The target is a LuxR family transcriptional regulator from Acinetobacter baumannii.

Target sequence: MLIRSNYMKVFNELDEIYTSKSFEHLSLLTFLNKNVYESPMIYWNINTKNEISYDCSLGIDDNFIELYHLYYKDLDNLHPKKIGNYFLNHSNIVCELDYMNKSDYEKSTFYNEFLKKQDAYNIIQLHLTHKNKAFGIINFLKNKNKNNDYLSLRANSNM

Starting binder: DEEENLTPDERHRRRMRDPDYKRLAALAVVIGLRAFARRTGGSEELNAEADRVKERGIDILAQ

Folding the sequences together gives this model.
Amino acid sequence: MLIRSNYMKVFNELDEIYTSKSFEHLSLLTFLNKNVYESPMIYWNINTKNEISYDCSLGIDDNFIELYHLYYKDLDNLHPKKIGNYFLNHSNIVCELDYMNKSDYEKSTFYNEFLKKQDAYNIIQLHLTHKNKAFGIINFLKNKNKNNDYLSLRANSNM
Amino acid sequence: DEEENLTPDERHRRRMRDPDYKRLAALAVVIGLRAFARRTGGSEELNAEADRVKERGIDILAQ
Repeated sequence: MLIRSNYMKVFNELDEIYTSKSFEHLSLLTFLNKNVYESPMIYWNINTKNEISYDCSLGIDDNFIELYHLYYKDLDNLHPKKIGNYFLNHSNIVCELDYMNKSDYEKSTFYNEFLKKQDAYNIIQLHLTHKNKAFGIINFLKNKNKNNDYLSLRANSNM
Repeated sequence: DEEENLTPDERHRRRMRDPDYKRLAALAVVIGLRAFARRTGGSEELNAEADRVKERGIDILAQ
């Protein structure tokens, strides 16, 4: 477990990113990859109709976003239009295994044809919200072989 | 296999017991508030709320 001062430094860096004159979402993804969770990531903009649009990504193969839009969007069980206001009723975090048991998920087209080719097992979808409205979505593409050591490992090692 | 009998809500609650998801959830609240503050130009009240949410998130993460 990280000590409190390490978490404070991490959150202060996040504050500096958001107050920068040159703010862009890639800076946020780079921060998260360094300090929170090392994984491929996608930042999506979202509007009040739960329509998403690509903003930026980190560690994502060429054409992955294009293939999503062309072929796999309708198979994405985490698409905001399908899950609606889930974050209002549960939490800011959802994943595929909230909606499918593990065996059915592992047989799905979305996993076998799309995610697996990015070496991803599942998506952790983070809804960035305030006052029951979403301002962005971050997808962390988790693979089976990586530990989920959030904050504690990265912040502690940099002290 | 008891997971196959769980409702989506039950599966979600089990997943949120994992410290990794709890940490990401706390972080998402802080990021959302900062994103809102940036779009609106901020205010003393929003900055104070952000500090309280950050402190709560740190308390959760440090346990």

All structures and binding outcomes described here are predicted by computation, and none has been measured in a laboratory.

In the binder's second helix, Leu24 rests against target Ile93, Leu126 and Phe140, while Arg38 hydrogen-bonds to the backbone of target Tyr18 and Ser20. How does a variant with L24Y and R38M compare with the starting design?

Prediction: It ranks lower, so the start remains the incumbent, the best design so far. No reliable binding pose emerges. Tyrosine may crowd a hydrophobic patch, and methionine cannot replace arginine's hydrogen bonds, but either could be responsible.

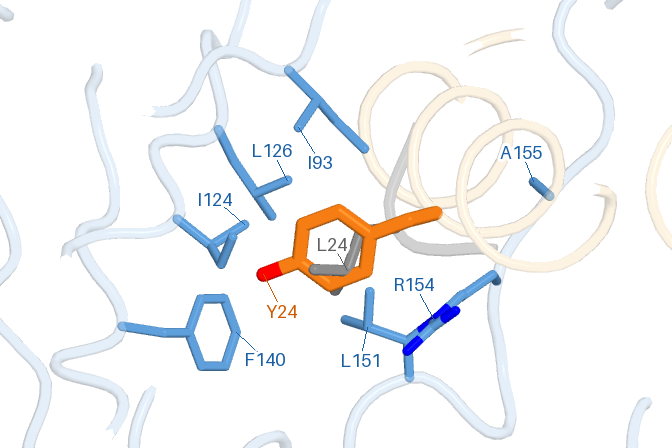
L24Y, with the old side chain in gray, the new in orange, and target residues including Ile93, Leu126 and Phe140 in blue. Dashes in these pictures mark polar contacts in a single prediction; a bond that most other predictions lack is treated as absent in the text.

Binder Asp20, early in the second helix, only grazes target Asp149. What does D20L do?

Prediction: The variant ranks higher and becomes the incumbent. Leu20 lies against target Tyr37 and Tyr150, and binder Met16 and Arg23 gain contacts. Removing a negative charge near another probably helps, as may the added packing.

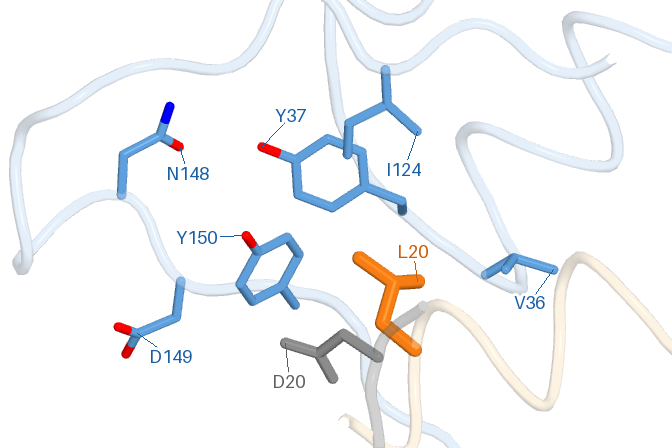
D20L beside target Tyr37, Asp149 and Tyr150.

Binder Glu4, in the opening loop, touches target Asn101, and Leu20 now meets target Tyr37 and Tyr150. How do E4D and L20G fare together?

Prediction: The pair is superior by the score, and both mutations carry forward. Asp4 still touches target Asn101. Gly20 makes little contact, but binder Tyr21 gains target Asn148 and Tyr150. Leucine's packing thus seems dispensable, and glycine may give its neighbor room, though neither mutation is tested alone.

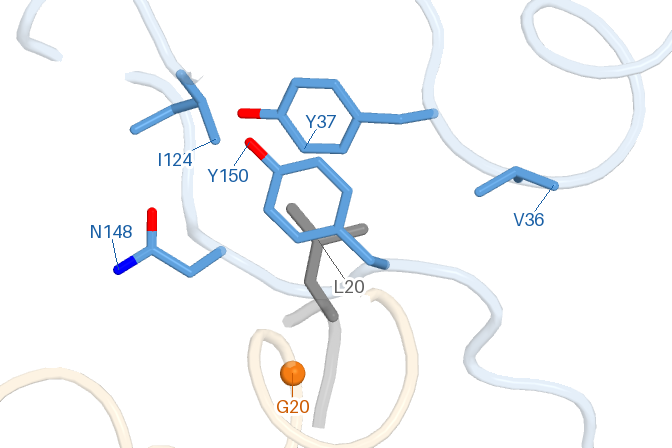
L20G near target Tyr37, Asn148 and Tyr150.

In the binder's third helix, Lys54 lies along target Phe11, hydrogen-bonds to Asn12 and forms a salt bridge with Asp15. Binder Ala62 touches target Arg4. What follows from K54H with A62L?

Prediction: This variant ranks far lower than the incumbent and cannot be placed on the target with confidence. Histidine, shorter and mostly neutral, is probably a poor substitute for lysine, although the bulk of Leu62 could also interfere.

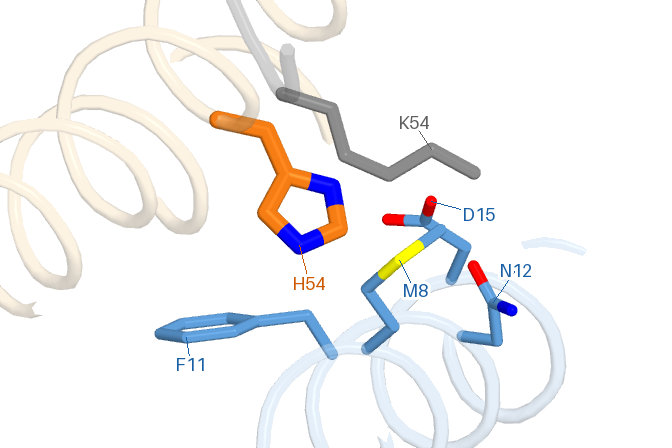
K54H facing target Phe11, Asn12 and Asp15.

Binder Arg38 hydrogen-bonds to the target backbone at Tyr18 and Ser20 and leans on Tyr18 and Phe23. Where does R38W place the design?

Prediction: It is inferior by the score. Trp38 keeps both aromatic contacts and the bond to target Tyr18, but loses the bond to Ser20. Arginine's branched tip may be better suited to bridging backbone carbonyls.

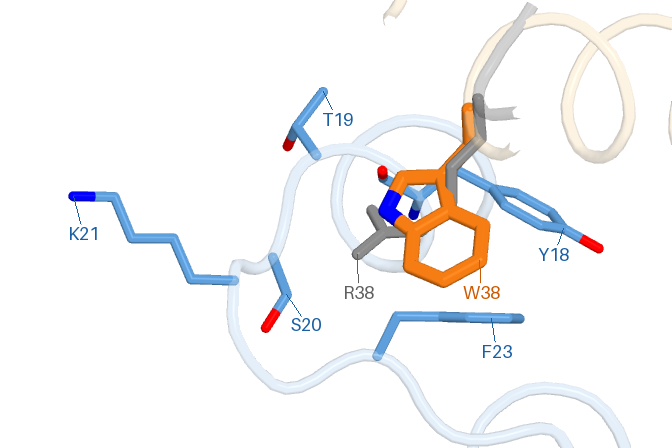
R38W with target Tyr18, Ser20 and Phe23.

Glu55, in the binder's third helix, forms a salt bridge with target Arg4. Does shortening it through E55D matter?

Prediction: The ranking is about the same, and the incumbent stays. Asp55 loses the bridge and merely brushes target Met8, suggesting that this charge pair contributes little.

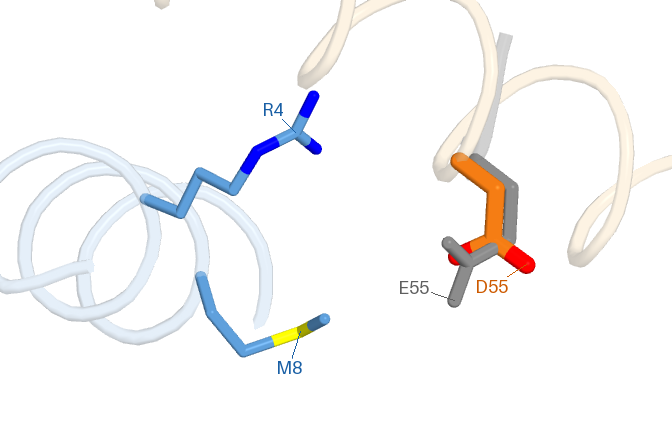
E55D near target Arg4 and Met8.

Binder Glu49, also in the third helix, scarcely reaches target His130 and Lys131, whereas Lys54 engages target Phe11, Asn12 and Asp15. What happens with E49H and K54Y?

Prediction: The design falls far lower in rank, with no dependable pose. Losing lysine's charge beside target Asp15 is a plausible cause, but an effect of His49 cannot be excluded.

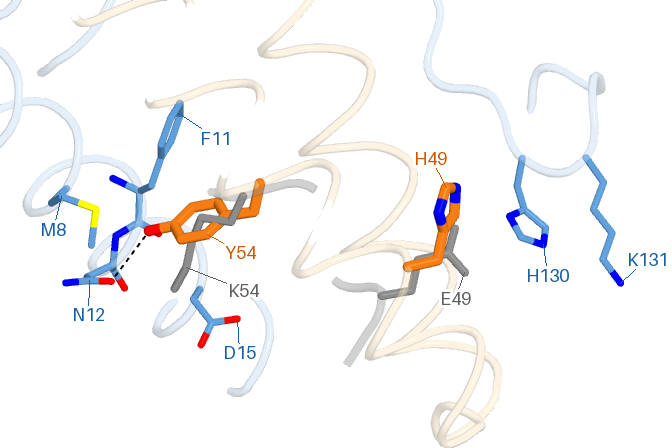
K54Y and E49H with target Phe11, Asn12, Asp15, His130 and Lys131.

From the binder's second helix, Arg34 forms a salt bridge with target Asp15 and lies against Tyr18. How does R34H compare?

Prediction: It is far inferior by the score. His34 hydrogen-bonds to target Asp15 but gives up the salt bridge and the Tyr18 contact. Binder Arg38 now pairs with that aspartate, apparently without compensating. Position 34 seems to need both reach and positive charge.

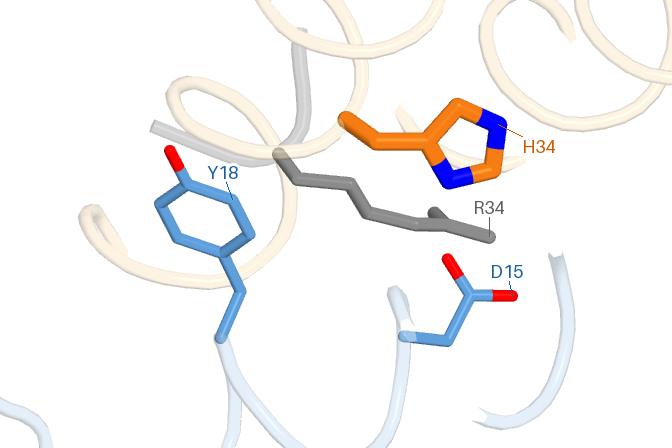
R34H beside target Asp15 and Tyr18.

E55A removes the acidic group through which binder Glu55 pairs with target Arg4. What is the result?

Prediction: The variant ranks roughly level with the incumbent and is not kept. Ala55 has no persistent target contact. As with E55D, the bridge appears optional, perhaps because binder Asp59 also pairs with target Arg4.

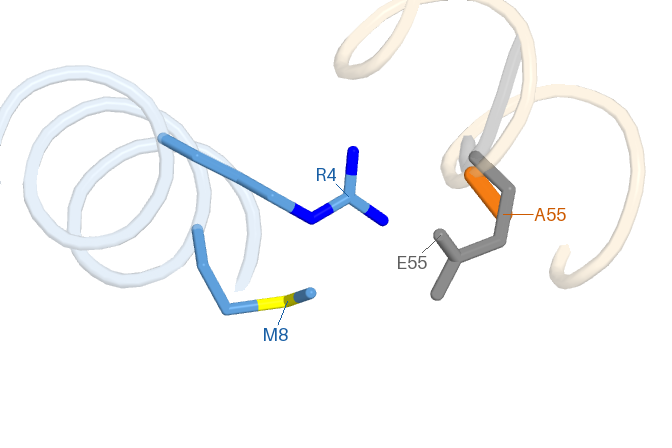
E55A with target Arg4 and Met8.

Binder Arg39, late in the second helix, touches target Phe135, and Lys54 meets target Phe11, Asn12 and Asp15. How does the combination of R39K and K54R rank?

Prediction: Little changes by the score, so the incumbent stands. Lys39 retains its contact, and Arg54 reproduces lysine's packing, hydrogen bond and salt bridge. Either long, positive side chain seems to serve at these positions.

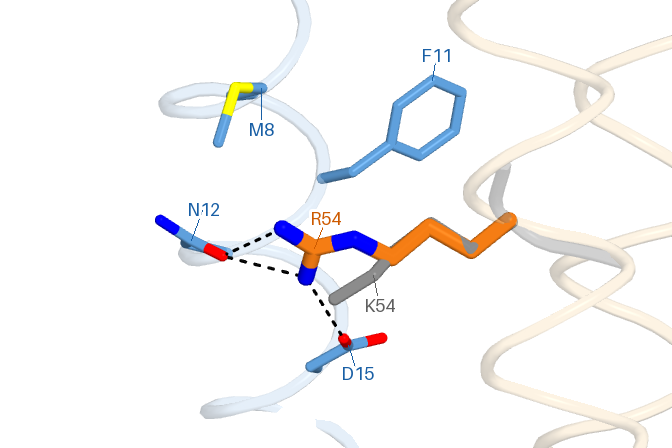
K54R alongside target Phe11, Asn12 and Asp15.

Binder Ala28, in the second helix, sits against target Asn92 and Leu126, while Asp59, in the third, forms a salt bridge with target Arg4. What do A28S and D59E do?

Prediction: They leave the ranking essentially unchanged, and neither is retained. Ser28 hydrogen-bonds to target Asn92 and still touches Leu126, while Glu59 hardly contacts target Arg4. Both mutations may be neutral, or a gain may offset a loss.

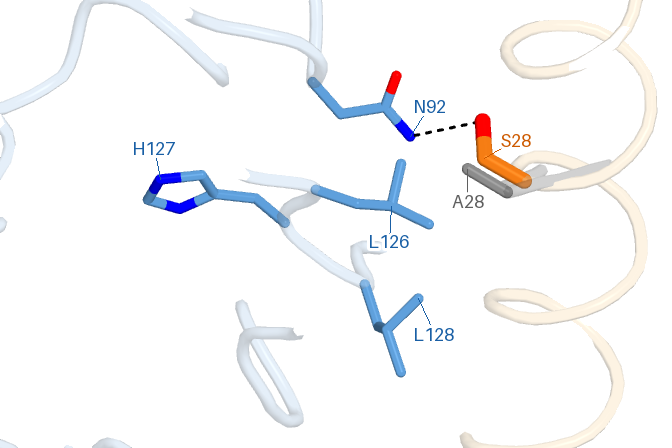
A28S next to target Asn92 and Leu126.

Gly32, in the binder's second helix, has only faint contact with target Leu128, Thr129, His130 and Phe135. What if G32F accompanies K54T, which replaces the lysine paired with target Asp15?

Prediction: The result is far inferior by the score, and its binding geometry is uncertain. Phenylalanine may not fit where glycine sits, and threonine lacks lysine's length and charge. Every variant without a positive residue at 54 has fared badly, although each carries a second mutation.

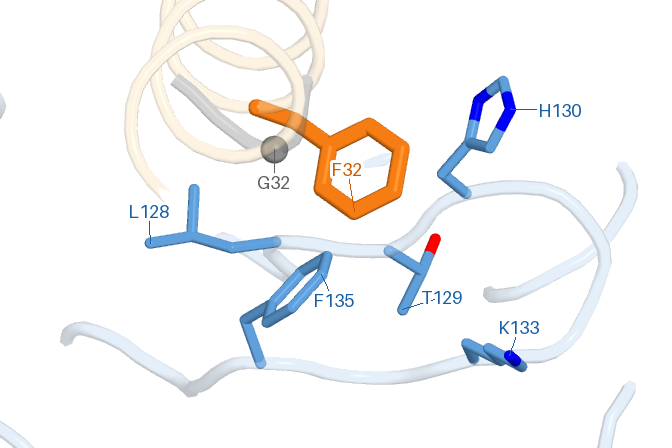
G32F among target Leu128, Thr129, His130 and Phe135.

Binder Leu27, in the second helix, nestles against target Phe11 and Val36, and Arg34 engages target Asp15 and Tyr18. Where do L27H and R34N leave the design?

Prediction: It ranks far lower, without a trustworthy model of the complex. The likely costs are a polar ring on a hydrophobic surface and a missing salt bridge, which this variant cannot separate.

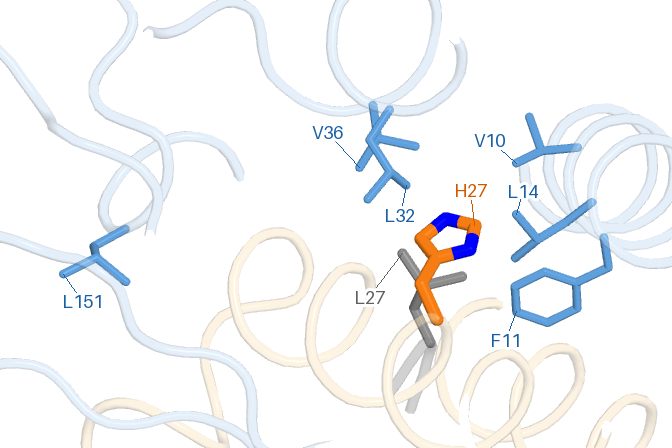
L27H near target Phe11, Leu32 and Val36.

Binder Leu24 contacts target Ile93, Leu126, Phe140 and Tyr150. Near the end of the binder's third helix, Leu61 meets target Tyr7, Phe11 and Leu151. How do the hydrophobic exchanges L24I and L61F fare?

Prediction: Together they rank far lower. Ile24 trades target Phe140 and Tyr150 for Val36 and Leu151, while Phe61 loses target Leu151 and a backbone hydrogen bond to Tyr7. Shape probably matters as well as hydrophobicity at one or both positions.

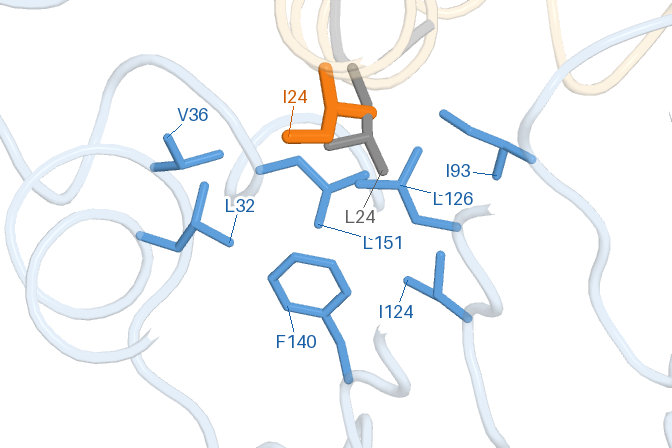
L24I amid target Val36, Ile93, Leu126 and Phe140.

What does R34N do by itself, replacing the binder arginine that contacts target Asp15 and Tyr18?

Prediction: Even alone, it is far inferior by the score. Asn34 only skims target Asp15, and binder Arg38 again takes up the salt bridge. This supports the need for a long, positive residue at 34 and could explain the earlier L27H and R34N result without any harm from His27.

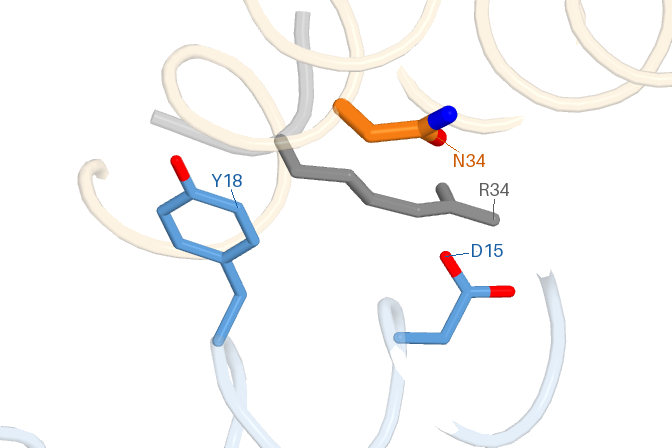
R34N opposite target Asp15 and Tyr18.

Arg15, in the binder's first helix, touches target Cys95 and forms a salt bridge with Asp98. What is the effect of R15W?

Prediction: The variant ranks lower. Trp15 settles against target Leu151 instead, and binder Pro8, Arg11 and His12 lose contacts. The new hydrophobic contact apparently does not repay the lost charge pair and the disturbance nearby.

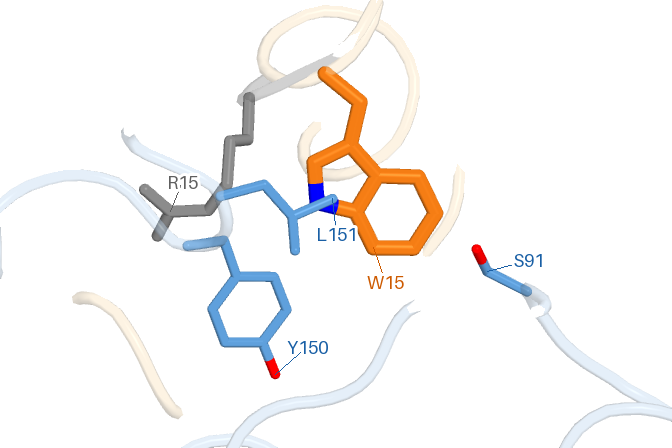
R15W near target Ser91, Tyr150 and Leu151, with the old binder laid onto the new pose.

In the binder's second helix, Leu27 touches target Phe11 and Val36, and Leu33 touches target His130. How does a variant with L27K and L33R compare?

Prediction: By the score it is far inferior, and no convincing pose is found. Burying a charge at 27 among hydrophobic target residues would probably be costly, though Arg33 may contribute.

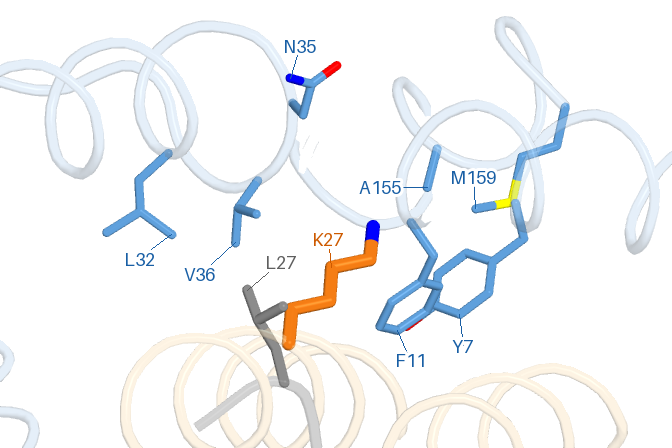
L27K beside target Phe11, Leu32 and Val36.

Binder Asp18, in the loop after the first helix, hydrogen-bonds to target Asn148. Binder Ile58, in the third helix, fits against target Arg4, Tyr7, Met8 and Phe11. What comes of D18S with I58V?

Prediction: The variant and incumbent rank about equally, and the incumbent is kept. Ser18 loses the hydrogen bond, while Val58 retains all of isoleucine's partners. A slightly smaller branched side chain appears adequate at 58.

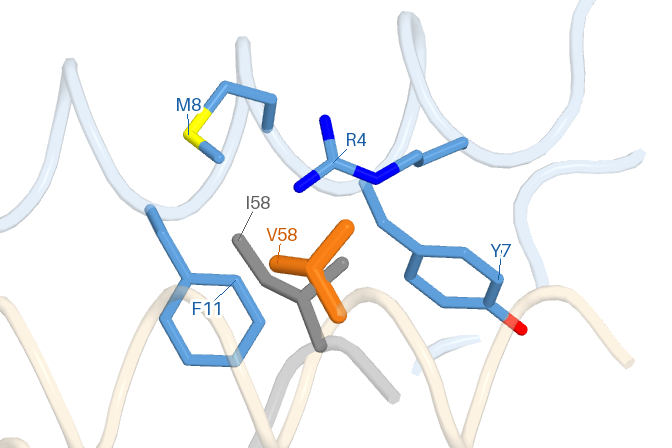
I58V against target Arg4, Tyr7, Met8 and Phe11.

His12, in the binder's first helix, hydrogen-bonds to target Tyr86, Ser91, Asp98 and the backbone of Ile93. Binder Phe36, in the second helix, rests on target His130 and Phe135. How do H12N and F36A fare?

Prediction: This variant ranks higher and becomes the incumbent. Asn12 has no lasting target contact, and Ala36 keeps only target His130. The pose shifts, bringing binder Asp4 against target Lys102 and binder Arg11 against target Leu97. Smaller side chains may let the binder settle differently, but the contacts do not clearly explain the gain, and neither mutation can be credited alone.

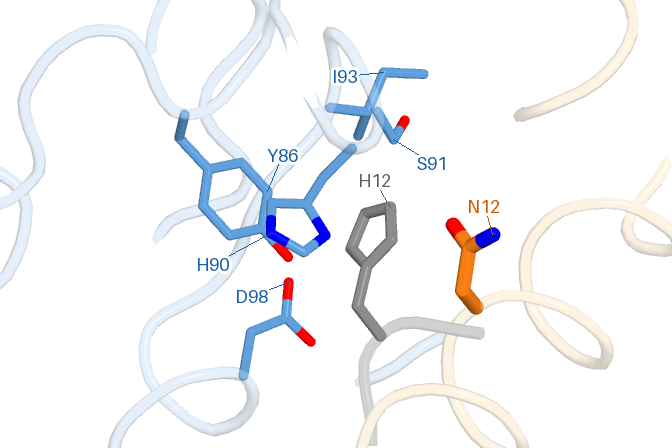
H12N with target Tyr86, Ser91, Ile93 and Asp98.

That variant is the best overall. It differs from the start by E4D, H12N, D20G and F36A, ranks far higher than the start, and has a confidently predicted interface.

Final binder: DEEDNLTPDERNRRRMRDPGYKRLAALAVVIGLRAAARRTGGSEELNAEADRVKERGIDILAQ

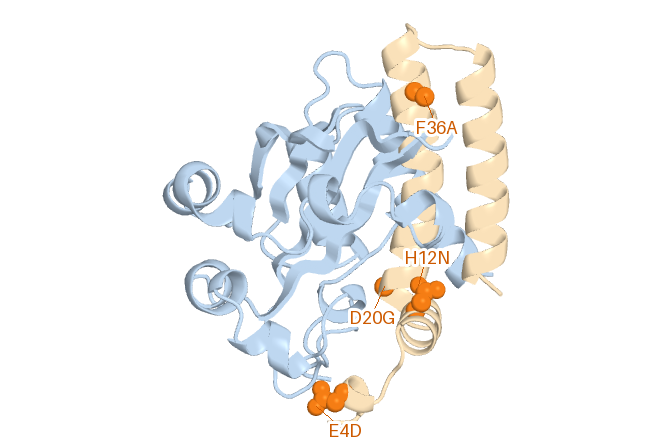
The whole final complex, with the target in pale blue, the binder in pale orange and the side chains that differ from the start as orange spheres.

The predictions favor a binder whose second helix presents a closely fitted hydrophobic face. Binder Leu24 meets target Val36, Ile93, Leu126 and Phe140, and binder Leu27 meets target Phe11 and Phe31. Binder Val30 and Ile31 extend this face, although neither is varied. From the third helix, Ile58 and Leu61 cover target Tyr7 and Phe11, with valine tolerated at 58. Reshaping the leucines at 24 and 61, making 27 polar or charged, and adding bulk at 32 all look risky, on evidence from paired mutations.

Beside this face, the predictions favor long, positive side chains. The clearest case is binder Arg34 against target Asp15 and Tyr18, where histidine and asparagine both rank far lower. Position 54 appears to need lysine or arginine to span target Phe11, Asn12 and Asp15. Arginine is also preferred to tryptophan at 38, by the target backbone at Tyr18 and Ser20, and at 15, opposite target Asp98.

Elsewhere, more contact does not necessarily mean stronger predicted binding. The salt bridge from binder position 55 is dispensable, and alanine or serine can serve at 28. The predictions favor avoiding aspartate at 20, and the highest-ranked design combines glycine there with smaller residues at 4, 12 and 36, while keeping the central hydrophobic face and its positive neighbors intact.